Researcher: The target is a polyhydroxyalkanoic acid system protein from Polyangiaceae: MAKHSFSVNFPGAAVDIIAKARGAIEKAGGKFGGDEKKGDFSVPTPAGTVKGVYTITGQAFAVDITDKPFVVPGSAIESQVKSFLSKA

The starting design is a 90-residue helical minibinder: SLIKEALSLFYDLVYYSVFGKEKEAEKYENQILEKFALMSPRERREFIEKVKAVMPRAEEIAEKAKAGEPEEKIMRDMEEFKKAVEKLMQ

Computed backbone of the complex, before any changes:
């Protein structure tokens, strides 16, 4: 069951966004699986690991956060993803 | 020290998370991330180990608060939790 779900529109091509997301997540010590249609990820934080799945339809990046530390608000994760995608 | 500063912020993060104040919790999380980014790899491992040591108790208090236990009882638990975190700052 998802802990937090949201959808964010992004500029540009899905393949470019996924390439950037993979690089950023792996640089942070996380894991990223999948392609420009769907996938999953895990990102370590000082308070624990955030895990999620995504799907992309057109310019919409839909995210389901499946696991997160209780001290990490879902809205904070959403804001960080929105900020990341807006810079693409 | 960066670890002591980050642990103090972590207590505040737990406090506001326990009481459902997500916007305030987000502010403390961001400050922790700033301190964490300045830490050496050794300092980061130490901070993470210390957080792991007290997180189960923080989770237990949060579950009690979600279950509707009286605020006075939760505050007493939080005072004890604060002392546990302060001990890690030594």
């Amino acid at each position: 069951m998802a802990k937090h779900s949201f959808s964010v529109n992004f500029p540009g091509a899905a393949v470019d966004i996924i390439a950037k997301a993979r690089g950023a997540i792996e640089k942070a010590g996380g894991k990223f699986g999948g392609d420009e249609k769907k996938g999953d990820f895990s990102v370590p934080t000082p308070a624990g690991t955030v895990k999620g799945v995504y799907t992309i339809t057109g310019q919409a990046f839909a995210v389901d956060i499946t696991d997160k530390p209780f001290v990490v608000p879902g809205s904070a994760i959403e804001s960080q993803v929105k900020s990341f995608l807006s810079k693409a | 020290s960066l670890i002591k500063e980050a642990l103090s912020l972590f207590y505040d993060l737990v406090y506001y998370s326990v009481f459902g104040k997500e916007k305030e919790a987000e502010k403390y999380e961001n400050q922790i991330l700033e301190k964490f980014a300045l830490m050496s790899p050794r300092e980061r491992r130490e901070f993470i180990e210390k957080v792991k040591a007290v997180m189960p108790r923080a989770e237990e208090i949060a579950e009690k608060a979600k279950a509707g236990e009286p605020e006075e009882k939760i505050m007493r638990d939080m005072e004890e939790f604060k002392k546990a975190v302060e001990k890690l700052m030594q």

Where do they meet?

Modeller: Mainly at two largely nonpolar target loops, one bearing Pro46 and Ala47, the other Phe70, Val71, Val72 and Pro73, with a helix just beyond. The binder covers them with its first three helices. Every structure here, and every gain, loss or tie, is computed rather than measured. Each mutant is built on and compared with the reference, the best design so far.

Researcher: Is A25L predicted to gain affinity?

Modeller: No, predicted affinity falls. Binder Ala25, in helix 2, only grazes target Pro73, and with leucine the complex has no reliable arrangement. There may be too little room for the larger side chain.

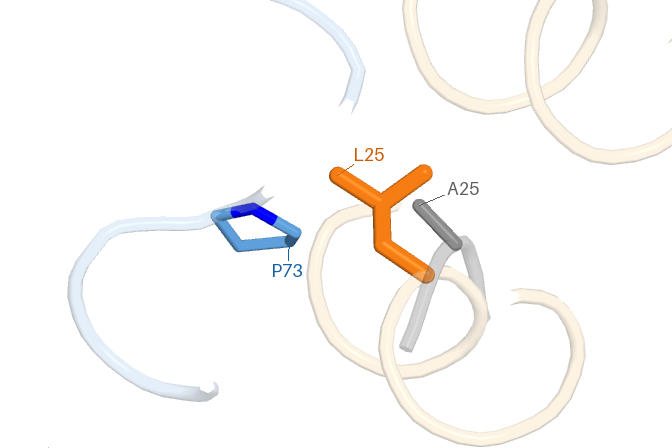
A25L overlaid on the reference pose near target Pro73, with the old side chain gray, the new one orange and target residues blue. Only one of the repeated predictions is pictured each time, with dashes for its possible hydrogen bonds; the text goes by what most predictions agree on, which may be fewer bonds.

Researcher: Is the F47L mutant expected to bind more strongly or more weakly?

Modeller: Neither; it is predicted to bind about equally. Both side chains rest against target Pro46 from binder helix 3, so the aromatic ring seems dispensable, although binder Glu29 loses touch with target Val72. The reference keeps Phe47.

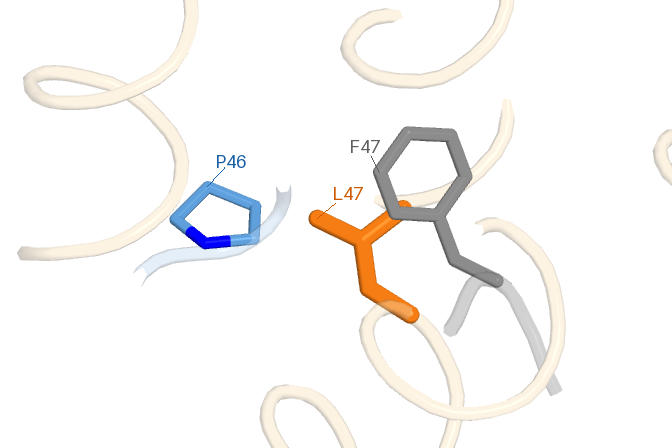
F47L beside target Pro46.

Researcher: Does L13K+V18I+F36V tighten or loosen the modelled complex?

Modeller: It loosens it, leaving the binder's placement uncertain. In the reference, binder Leu13 and Phe36 lie against target Val71 and Pro46 respectively, while binder Val18 brushes target Phe70. Burying a lysine beside valine could be costly, but no mutation is isolated.

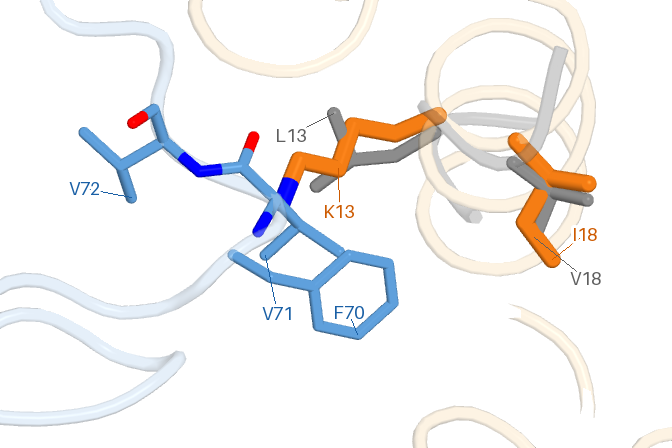
L13K and V18I overlaid on the reference pose, with target Phe70, Val71 and Val72.

Researcher: Does E59K improve computed affinity?

Modeller: No, it reduces it. Binder Glu59, in helix 3, lies against target Phe70, and the lysine mutant has no dependable pose. Lysine also has a nonpolar stem, so that contact alone doesn't explain the loss.

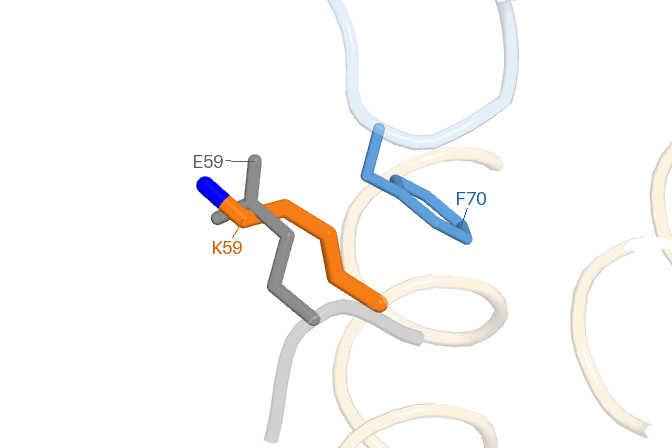
E59K beside target Phe70.

Researcher: Which describes S17I+I48V+A62M in the predictions, a stronger binder or a weaker one?

Modeller: A weaker one, with no clear docking position. Binder Ser17 originally nestles against target Phe70 and Val71, binder Ala62 meets that same Phe70, and binder Ile48 skims target Pro46. Enlarging both small residues may crowd the loop.

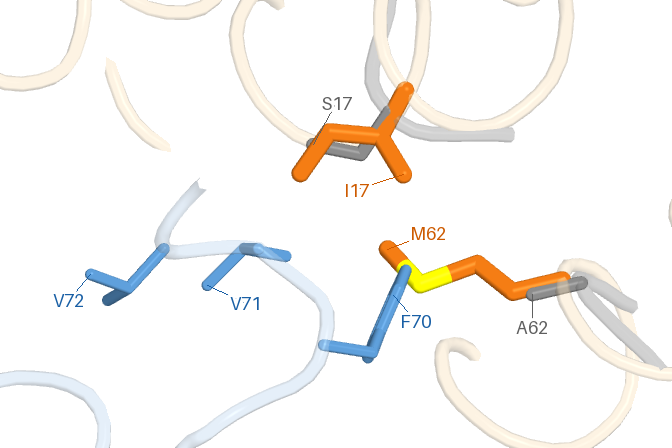
S17I and A62M overlaid on the reference pose, with target Phe70, Val71 and Val72.

Researcher: In the model, is the complex tighter or looser with S17W+V51Y+A62F?

Modeller: Looser, and its geometry is unresolved. Binder positions 17 and 62 grow again, and binder Val51, which lightly touches target Pro46 and Ala47, also becomes aromatic. Crowding is plausible, though the blame can't be apportioned.

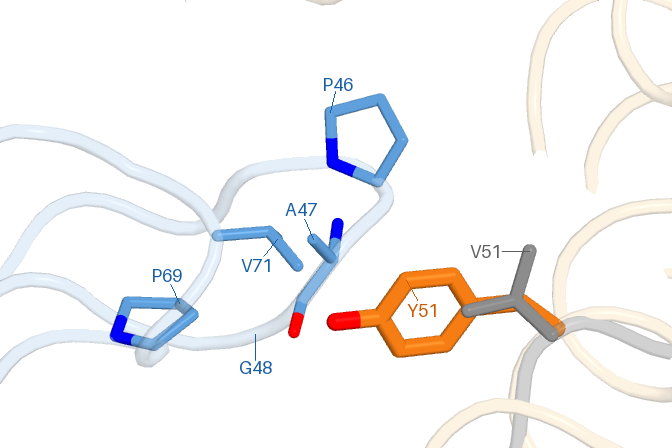
V51Y overlaid on the reference pose, with target residues including Pro46, Ala47 and Val71.

Researcher: Is V18T+I48E+K82L a predicted gain in affinity?

Modeller: No, a loss, with no trustworthy pose. Binder Val18 and Ile48 sit at the fringes of target Phe70 and Pro46 respectively; binder Lys82, in helix 4, makes no lasting contact. Polar groups may suit those greasy fringes poorly, or the binder's own packing may suffer.

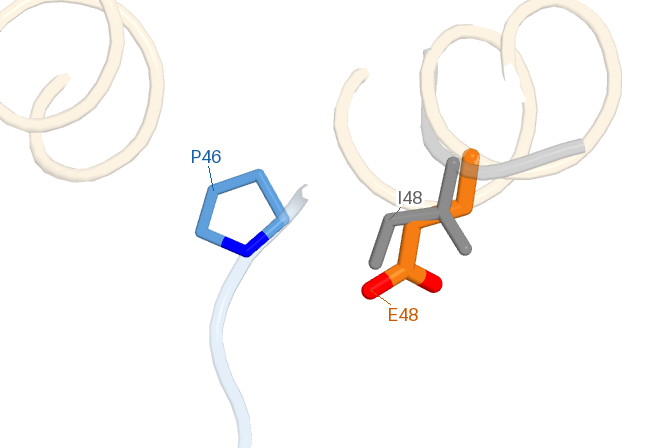
I48E overlaid on the reference pose near target Pro46.

Researcher: Should we expect a stronger or weaker binder from E59W?

Modeller: A weaker one is predicted. Where binder Glu59 leans on target Phe70, tryptophan might offer ring stacking, yet no convincing complex emerges. Since lysine also loses, glutamate's charge or shape may matter.

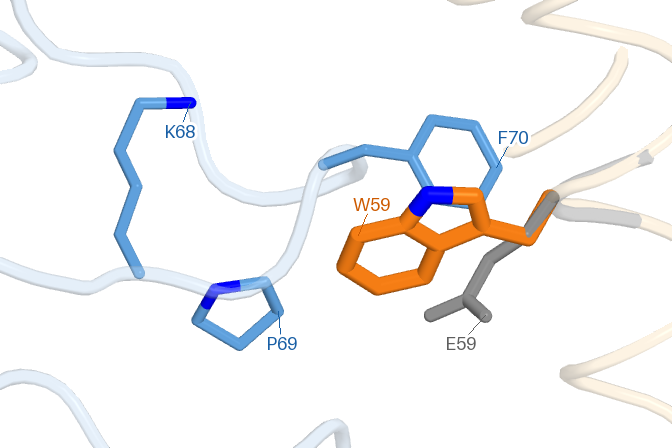
E59W overlaid on the reference pose, with target Lys68, Pro69 and Phe70.

Researcher: Does E29M tighten or loosen the computed complex?

Modeller: It tightens it greatly. Binder Glu29, in helix 2, meets target Val72, whereas methionine reaches both Val71 and Val72. A flexible, uncharged side chain probably suits these valines better than a carboxylate, which prefers water. This mutant becomes the reference.

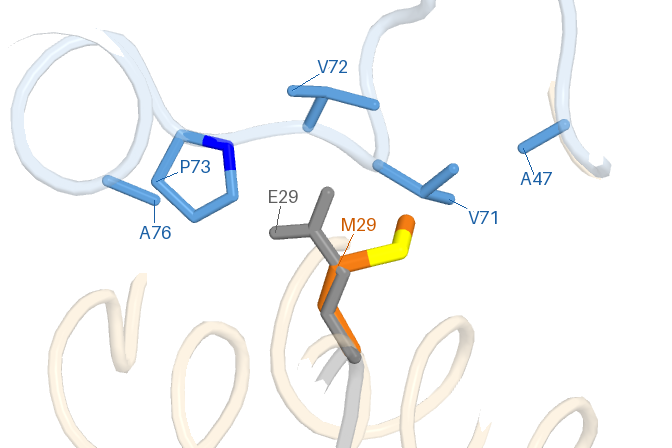
E29M with target Ala47, Val71, Val72, Pro73 and Ala76.

Researcher: Does Y15F raise predicted affinity?

Modeller: No, it stays about level. Neither side chain at binder position 15, in helix 1, steadily touches the target, which may be why the hydroxyl isn't missed. The reference is unchanged.

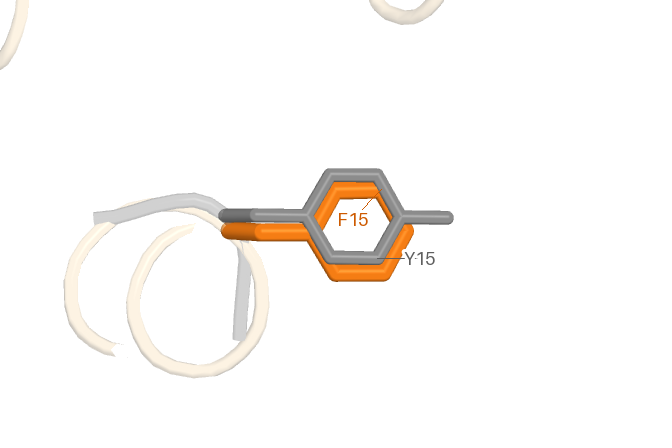
Y15F, with no target residue close enough to draw.

Researcher: Is L33S modelled as a stronger binder or a weaker one?

Modeller: Neither; it is roughly equivalent. Binder Leu33, in helix 2, presses on target Pro46, which serine scarcely reaches. Binder Met29 shifts from the target valines to Pro46 and Ala47, binder Ile32 picks up target Pro46, and binder Met55 leaves target Ala47. The rearrangement may compensate. The reference keeps Leu33.

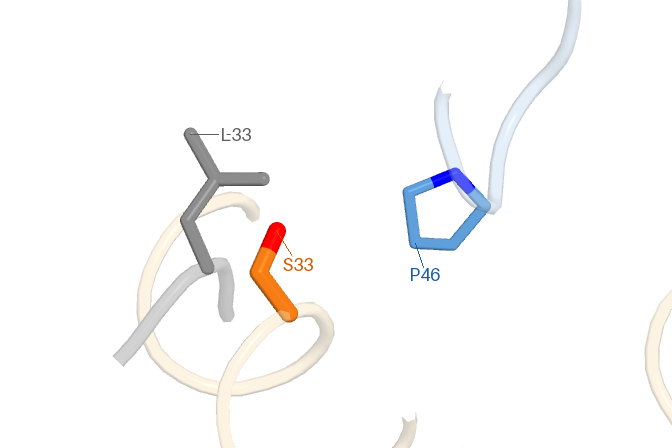
L33S beside target Pro46.

Researcher: In the model, does A58W tighten or loosen the complex?

Modeller: It loosens it greatly. Binder Ala58, in helix 3, sits against target Phe70; tryptophan meets target Val71 instead. Binder Met29, Leu33 and Glu59 lose target Val71, Pro46 and Phe70 respectively. Binder Glu22 gains hydrogen bonds to target Ser75, and binder Met29 reaches target Pro73, but the bulky ring seems to displace more valuable packing.

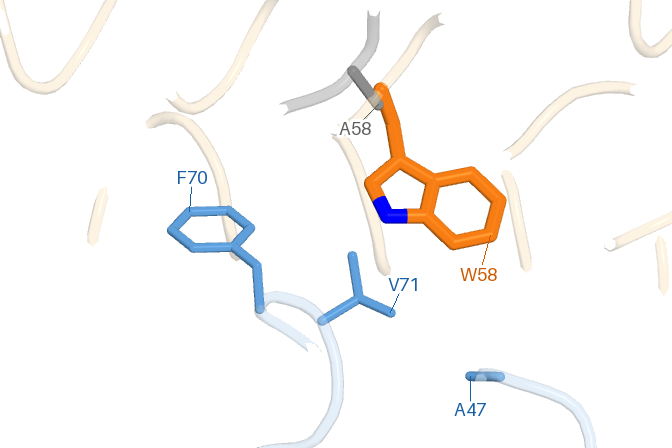
A58W with target Ala47, Phe70 and Val71.

Researcher: Is L13F expected to gain affinity?

Modeller: No, predicted affinity drops sharply. Binder Leu13 fits against target Val71 from helix 1, and the mutant can't be placed reliably. Phenylalanine is also hydrophobic, so size and shape probably matter here.

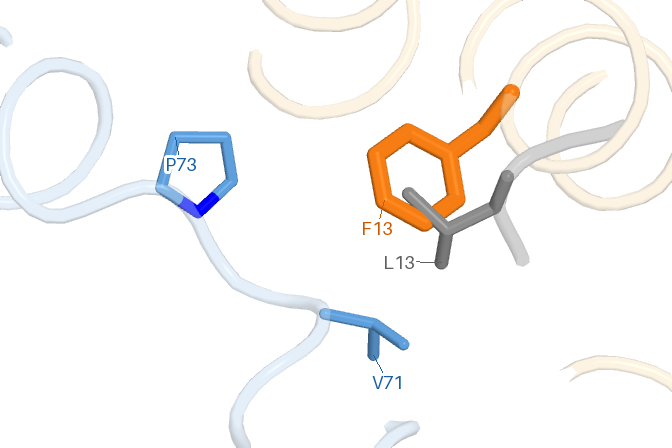
L13F with target Val71 and Pro73.

Researcher: Is Y15F+M29W+E79K predicted to bind more strongly or more weakly?

Modeller: Far more strongly. Binder Met29 touches target Val71 and Val72, while tryptophan spans both target loops, meeting Thr45, Pro46, Ala47, Val72 and Pro73. Binder Glu22 gains a hydrogen bond to target Ser75, and binder Glu26 settles against target Pro73. Binder positions 15 and 79 make no steady contact before or after, so the broad ring is the likely cause, though this mutant alone can't establish that. All three mutations enter the reference.

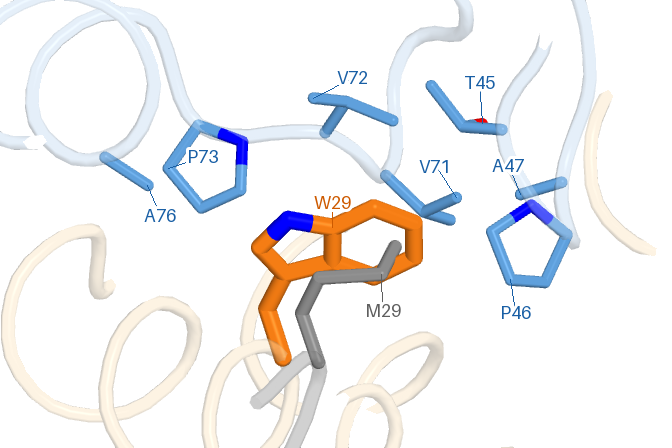
M29W with target residues including Thr45, Pro46, Ala47, Val72 and Pro73.

Researcher: Does W29E make the modelled complex tighter or looser?

Modeller: Much looser. Binder position 29 retains only target Val72. Binder Glu22 loses its hydrogen bond to target Ser75, and binder Glu26 its packing against target Pro73 and Ser75. With binder Phe15 and Lys79 still present, this isolates position 29 and suggests that tryptophan also steadies its neighbours' contacts.

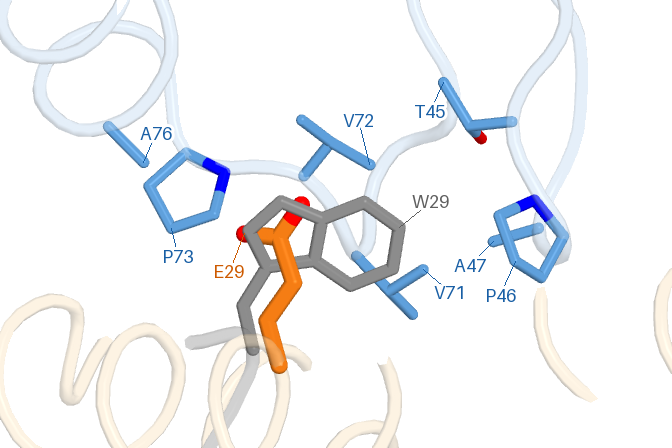
W29E with target residues including Thr45, Pro46, Ala47, Val72 and Pro73.

Researcher: Does W29F+F36H+A67K increase computed affinity?

Modeller: No, it lowers it. Binder Phe29 keeps target Thr45, Val72 and Pro73 and adds Ala76, but gives up Pro46 and Ala47. Binder His36 still meets target Pro46, and binder position 67 makes no lasting contact either way. The smaller ring may bridge the loops less well, but the other mutations could contribute.

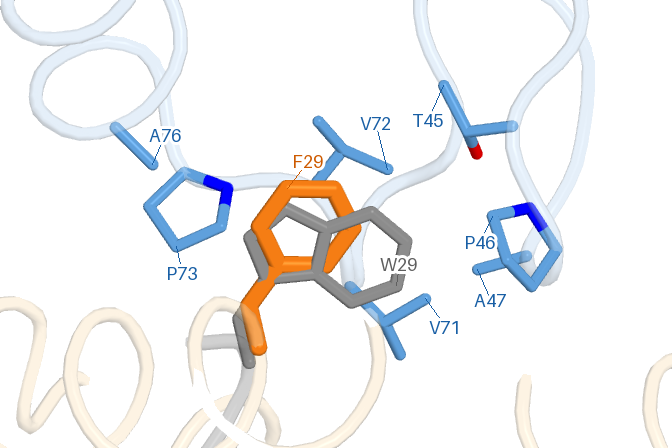
W29F with target residues including Thr45, Pro46, Val72, Pro73 and Ala76.

Researcher: Is L38K a stronger or weaker binder in the predictions?

Modeller: Neither; it is about the same. Binder position 38, in helix 2, has no steady target contact as leucine or lysine, which probably explains the tolerance. The reference keeps Leu38.

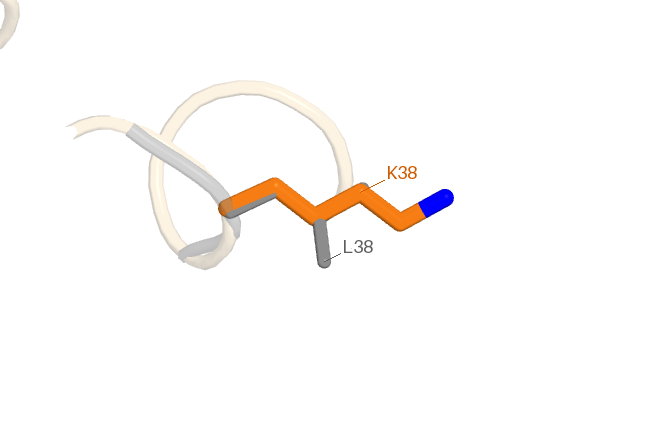
L38K, with no target residue close enough to draw.

Researcher: Which design is best overall?

Modeller: The one carrying Y15F+E29W+E79K, predicted to bind far better than the start, with a confidently modelled interface: SLIKEALSLFYDLVFYSVFGKEKEAEKYWNQILEKFALMSPRERREFIEKVKAVMPRAEEIAEKAKAGEPEEKIMRDMKEFKKAVEKLMQ

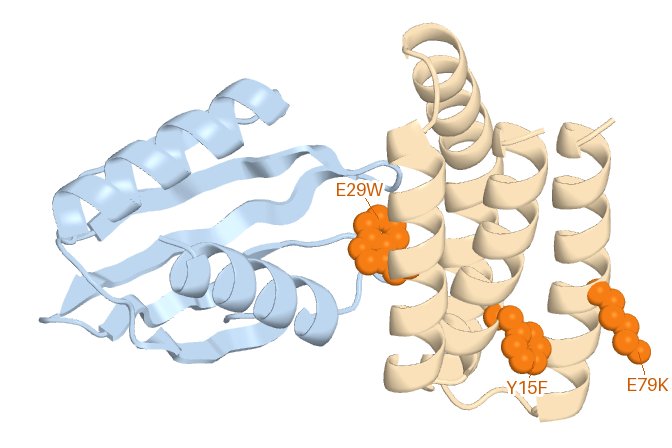
The final complex, with the target pale blue, the binder pale orange and side chains that differ from the start as orange spheres.

Researcher: What does this target want from a binder?

Modeller: The predictions favor a broad, largely nonpolar side chain at binder position 29, with tryptophan bridging both target loops the best of those tried. Nearby, binder Glu22 and Glu26 hydrogen-bond to target Ser75, and Glu22 also to the backbone of target Gly74 and Ser75, though neither glutamate is varied.

Around target Phe70 and Val71, they favor keeping binder Leu13, Glu59 and the small Ser17, Ala58 and Ala62, alongside the untested Met55; the evidence for 17 and 62 comes only from combined mutations. Binder Leu33, Phe36 and Phe47 cover target Pro46, where there is more latitude, since L33S and F47L are each tolerated.

The predictions argue against glutamate at binder position 29, phenylalanine at 13, lysine or tryptophan at 59, and bulky replacements for the alanines at 25 and 58.